# Designing a minibinder against a PAAR repeat protein

A tryptophan in a loop, with a phenylalanine and exposed backbone nearby, marks the binding site on a PAAR repeat-containing protein from Mangrovibacter. Here an 84-residue helical minibinder is changed step by step, and each variant is compared with the incumbent, the best design so far. All structures and binding outcomes are predictions, with no laboratory measurements behind them.

The target: MIRQRVIRLGDKLSRGGSVTQASGALFGGIPVVLAGDQALCAIHGPTVVTEGYPGWIMNGRLVAVEQCHTQCGCSLISSLADAGVC

The starting binder: SELIKLIKEIAGGNLFIAMNIAMQANEPNFDEKQFIEDVTEALEYAGLLTKEAKEKIKKFVKLAKEKKKSGKSISQAEVMKAFQ

Computed backbone of the complex, before any changes:
Amino acid sequence: MIRQRVIRLGDKLSRGGSVTQASGALFGGIPVVLAGDQALCAIHGPTVVTEGYPGWIMNGRLVAVEQCHTQCGCSLISSLADAGVC
Amino acid sequence: SELIKLIKEIAGGNLFIAMNIAMQANEPNFDEKQFIEDVTEALEYAGLLTKEAKEKIKKFVKLAKEKKKSGKSISQAEVMKAFQ
């Protein structure tokens, strides 16, 4: 099973905080996060999502998936169960 | 449904591409030109881009506009089920 779960608005950063902006289309009723969207790190303050999965593109930008990083070096944690995205 | 069959044919077994198609088509501000560019790039990355896929993407856009006029949306659950 592939474990690249999509990141959505409000999903957590590895060092605390959450993604605060999600410019993508809805997945399960919650917008997905694109590279360039804003996050708030509990340690580093405001930051941006810098990575995404090249096989999932919206609005000319990559869709962020679990373990993609922010500029401050945090990784993203998906709130999704292991179903669905595999 | 005809839309879900077409999504499966375009995506060539790639669930990420199939879900991307369904999610974008359900957006109220669906940008047809941007959609075609994005799906084409994703198919190219996956090694699945063909002349037939490009033609089916255009057909999908036409049918999705018709479905949107009727107020209906594409079921994400049905798309996921079609890959089982």

The tryptophan is target W56. Binder helix 2 rests F16, M19, N20 and M23 against it, while helix 3 follows the target loop from Y53 to G60. Binder E27, in a loop, and Q76, on helix 5, hydrogen-bond to the backbone around target F27. Below, residues belong to the binder unless marked as the target's.

1. What do E27D, Q34I and D38K do? Predicted binding goes down sharply, and no reliable pose emerges. In the incumbent, E27 hydrogen-bonds to the backbone of target L26, Q34 touches target N59, and D38 bonds to the backbone of target N59 and G60. Lysine cannot accept hydrogen bonds as aspartate does, which may contribute.

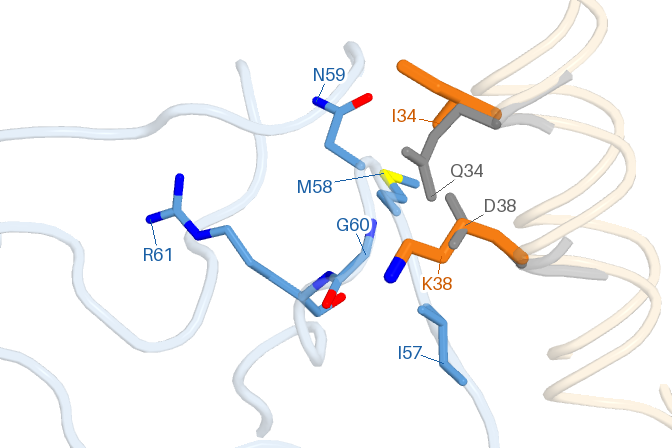
D38K and Q34I are overlaid on the earlier pose near target I57 to R61, with old side chains gray, new ones orange and target residues blue. Here and below, any dashes link polar atoms that lie close in one sampled model; the discussion ignores those that don't recur across predictions.

2. How about F16S, E27Y and D38T? The variant scores far below the incumbent, its placement uncertain. Serine lacks the ring that lies against target Q4, Y53 and W56, and the backbone-binding carboxylates go too, so the blame cannot be divided.

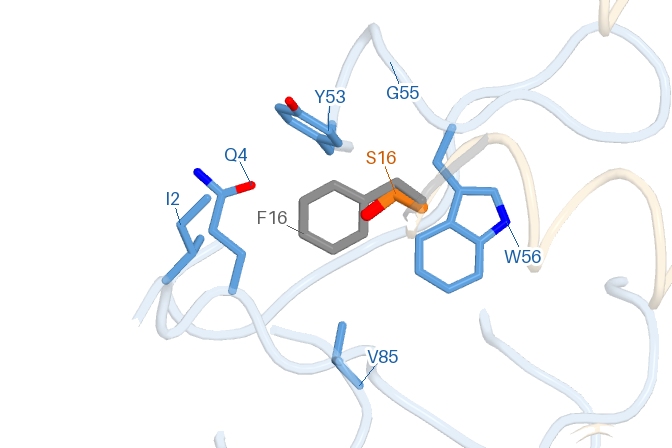
F16S is overlaid on the earlier pose beside target Q4, Y53 and W56.

3. What comes of A11S, F16Y and K67L? This design scores above the incumbent and replaces it. Y16 still packs against target Y53 and W56 and adds a hydrogen bond to the backbone of target Q4. Its hydroxyl is the likeliest contributor, since positions 11 and 67, on helices 1 and 4, make no lasting target contact, but no change is tested alone.

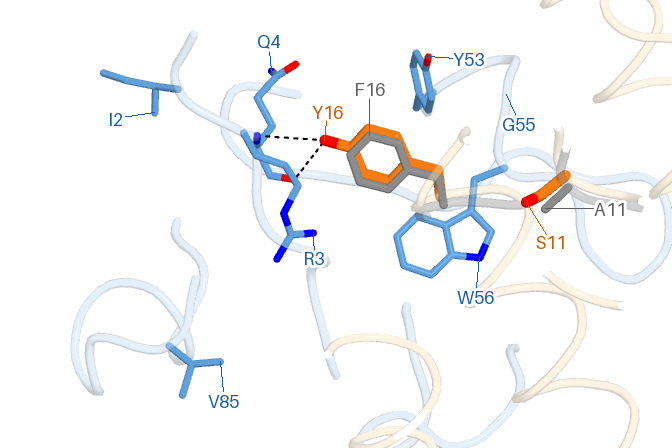
F16Y and A11S appear with target Q4, Y53 and W56.

4. Where do D38N and E41F lead? Computed binding goes down steeply, with no dependable pose. Both helix 3 acids lie against target I57 beforehand. Asparagine keeps aspartate's shape but may accept backbone hydrogen bonds less well, while phenylalanine adds rigid bulk.

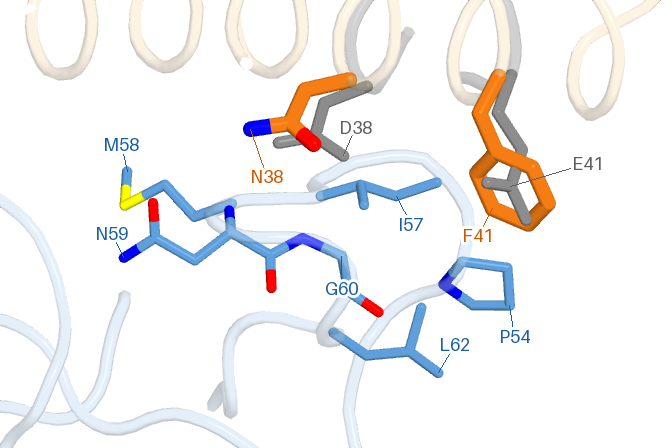
D38N and E41F are laid onto the earlier pose near target I57 to G60.

5. What happens with Q34S, E41M and Y45I? The design lands far below the incumbent and cannot be placed reliably. The original helix 3 residues touch target N59, I57 and Y53 to G55, respectively. Branched isoleucine may cover that last stretch less well than a flat ring.

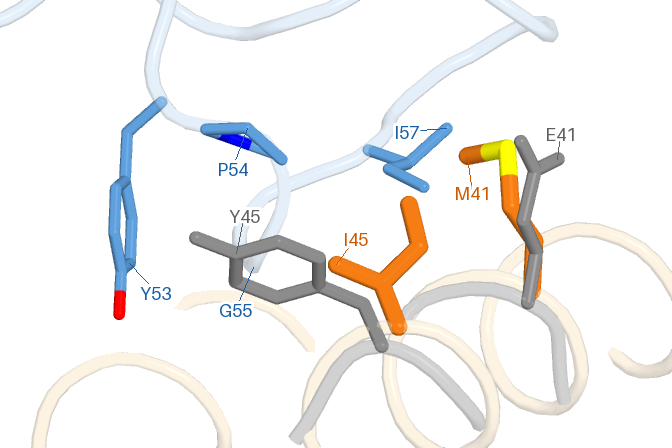
Y45I and E41M are superimposed on the earlier pose by target Y53, P54, G55 and I57.

6. How do M23W, D38N and Y45V fare? They score far below the incumbent, leaving the pose in doubt. M23 nestles among target A25, L26, F27, V32, W56 and M58, where tryptophan may be too bulky. The other changes could matter as much.

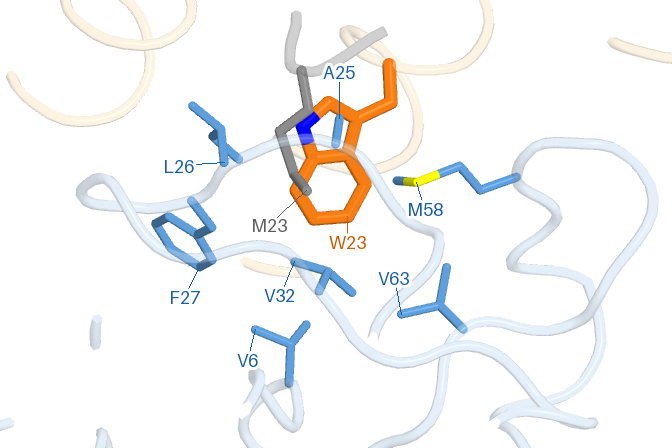
M23W is shown among target A25, F27, V32 and M58.

7. What about E41R and A42N on helix 3? Predicted binding goes up, and both changes carry forward. A42 touches target G55 and I57, whereas N42 lies against target W56 and I57 and hydrogen-bonds to the latter's backbone, a plausible source of the gain. R41 only grazes target I57 and G60. Elsewhere, N20 gains a hydrogen bond to target W56, Q24 loses its bond to target I57, and Y45 leaves target Y53.

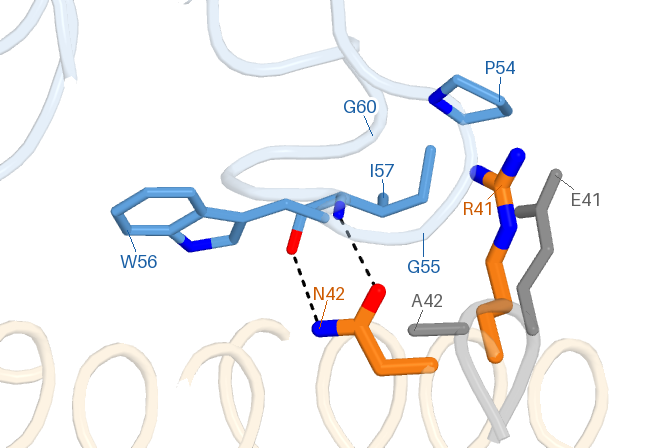
A42N and E41R appear beside target G55, W56, I57 and G60.

8. What follows from Y16F, D38Q and N42A? Computed binding goes down a long way. The binder shifts, bringing F16 against target Q4, R5, V6 and F27, and the changed positions all lose their hydrogen bonds to the target backbone. Those bonds probably help set the pose, and a new one from R41 to target P54 apparently cannot compensate.

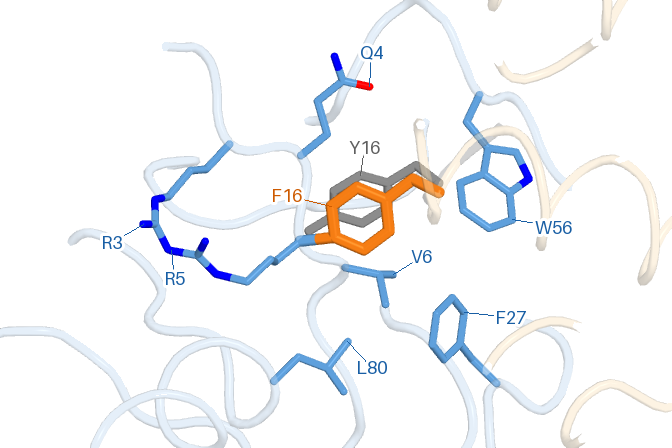
Y16F is shown near target Q4, R5, V6 and F27, with the old binder laid onto the new pose.

9. How do Q24W, Q34D and Q76H compare? The variant falls far below the incumbent, without a trustworthy pose. Q24 and Q34 touch target M58 and N59, respectively, and Q76 bonds to the backbone of target L26 and G28. The shorter or stiffer replacements may not match glutamine's flexible reach.

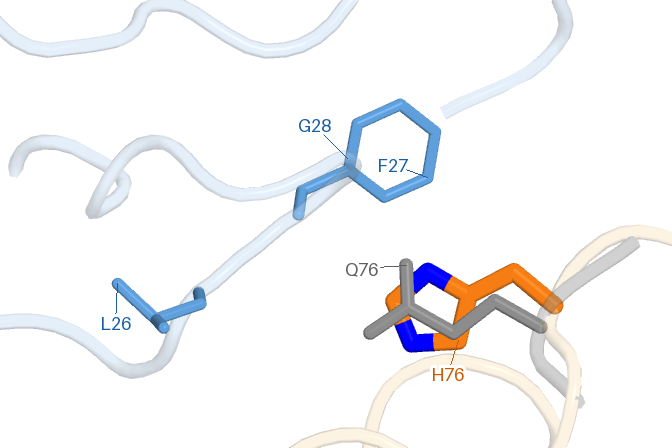
Q76H is overlaid on the earlier pose beside target L26, F27 and G28.

10. What do A22M, V39L and Q76E bring? The design scores far above the incumbent and takes over. Unlike the alanine before it, M22 on helix 2 reaches target F27. E76 also settles against that ring, keeping the backbone bond to target G28 but not L26, while L39 on helix 3 makes no lasting target contact. Nearby, L15 gains contact with target R3, and M23 leaves target L26 and W56. Fuller burial of the phenylalanine may explain the gain, though no change is isolated.

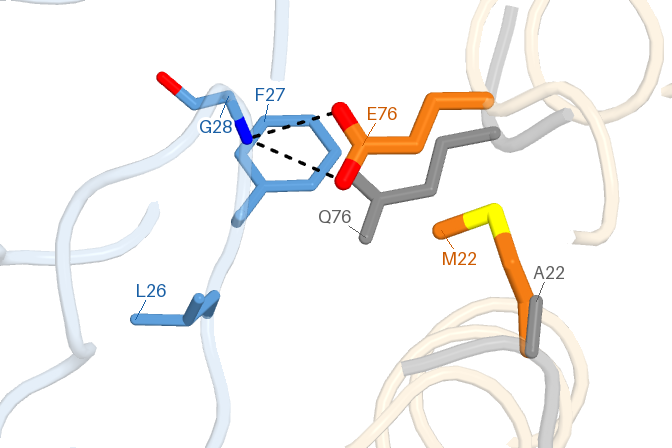
Q76E and A22M appear with target L26, F27 and G28.

11. And N42R with F83W? Predicted binding goes down heavily, and the pose becomes uncertain. Arginine is probably too long to reproduce N42's bond to the backbone of target I57. F83, on helix 5, only brushes target R3, though a larger ring could disturb the binder's own packing.

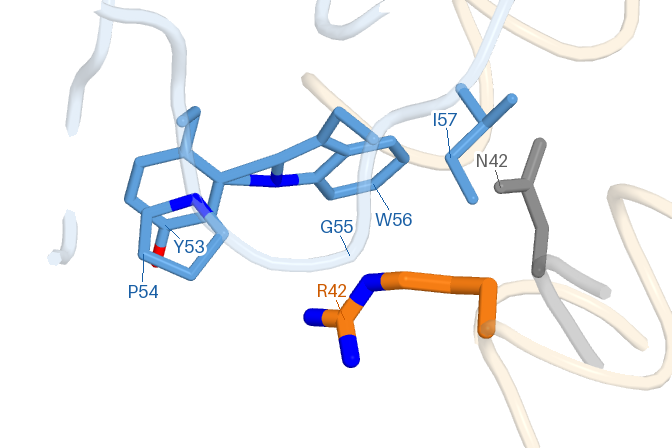
N42R is shown beside target Y53 to I57.

12. What is the effect of E27S and Y45A? The pair scores far below the incumbent, with no convincing placement. Serine may fall short of the target L26 backbone, and alanine lacks the ring that covers target P54 and G55.

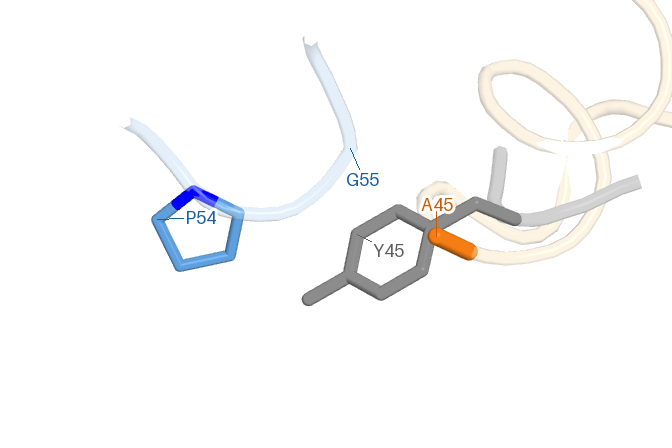
Y45A appears next to target P54 and G55.

13. Where do Q24R, R41K and Q84F leave the design? It ends up far below the incumbent. R24 keeps contact with target M58 and adds a hydrogen bond to target N59, K41 rests against target I57, and terminal position 84 loses a faint contact with target R3. N20 trades its bond to target W56 for one to target I57, and both N20 and M23 leave target M58. These mixed contacts do not clearly explain so large a drop.

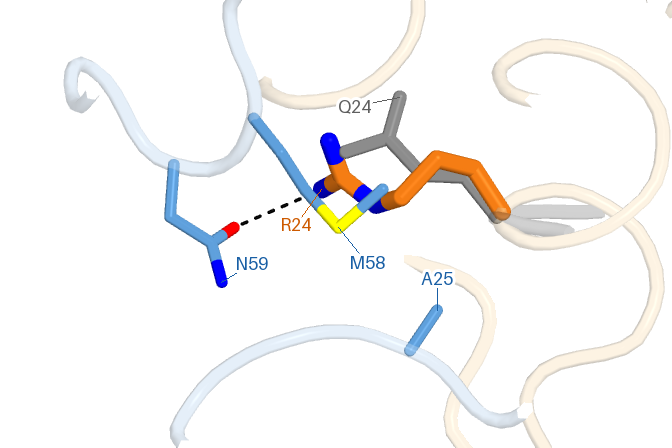
Q24R is shown with target A25, M58 and N59.

14. How do E27I and D38A turn out? Computed binding goes down sharply, and no pose is credible. Neither new side chain can hydrogen-bond, so the links to the backbone of target L26, N59 and G60 are presumably lost.

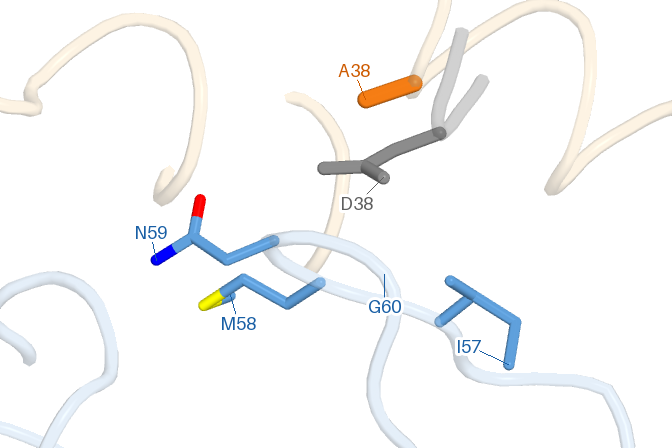
D38A is laid onto the earlier pose by target I57 to G60.

15. What results from M23Y, R41K and N42A? This variant scores far below the incumbent, its position unresolved. Tyrosine may fit poorly where flexible methionine meets target A25, F27, V32 and M58, and alanine cannot make N42's hydrogen bond.

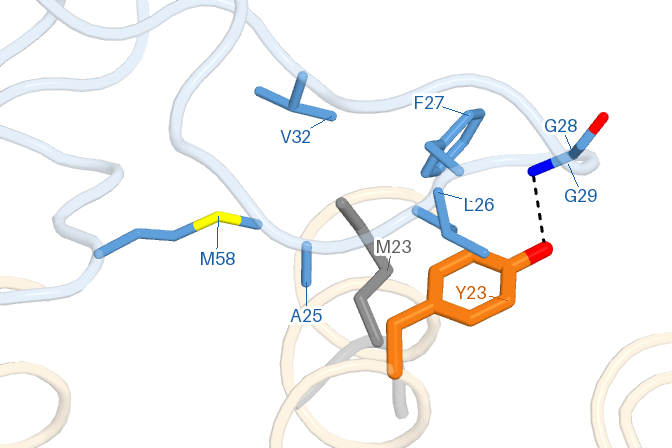
M23Y appears among target A25, F27, V32 and M58.

16. What do R41Q, N42L and Y45M do? Predicted binding goes down by a wide margin, with no reliable pose. Leucine is close to asparagine in size but has no amide to offer the target I57 backbone. Losing Y45's ring from target P54 and G55 may also count.

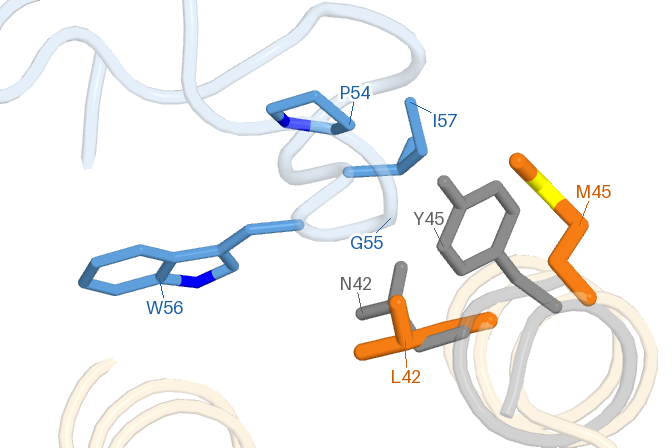
N42L and Y45M are overlaid on the earlier pose near target P54 to I57.

The best design comes from step 10 and scores far above the start. It carries A11S, F16Y, A22M, V39L, E41R, A42N, K67L and Q76E.

Its sequence: SELIKLIKEISGGNLYIAMNIMMQANEPNFDEKQFIEDLTRNLEYAGLLTKEAKEKIKKFVKLAKELKKSGKSISEAEVMKAFQ

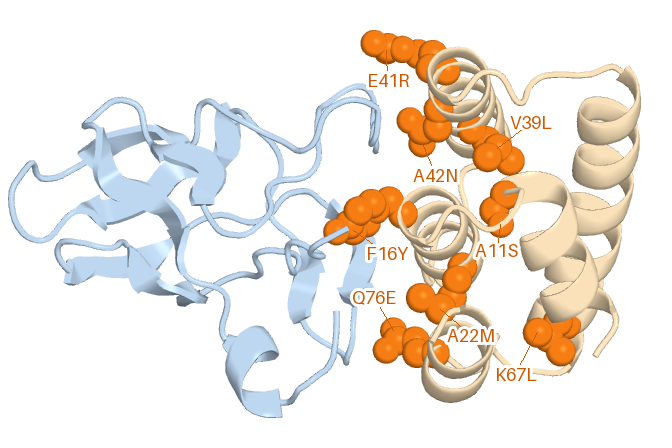
The final complex shows the target in pale blue, the binder in pale orange and side chains that differ from the start as orange spheres.

What does this target want? Because changes always come in groups, each preference is an inference. The predictions favor polar side chains that reach the target's backbone: Y16 to target Q4, E27 to target L26, D38 to target N59 and G60, N42 to target I57, and E76 to target G28. They also favor flexible, nonpolar methionines at 19, 22, 23 and 80 around target F27, N20's small amide beside target W56, and a ring at 45 over target P54 and G55.

They disfavor combinations that replace E27, D38, N42 or Y45, even with similar residues, or that put a large aromatic at 23. In the modelled complex, the best fit covers the target's rings while keeping the hydrogen bonds to its backbone.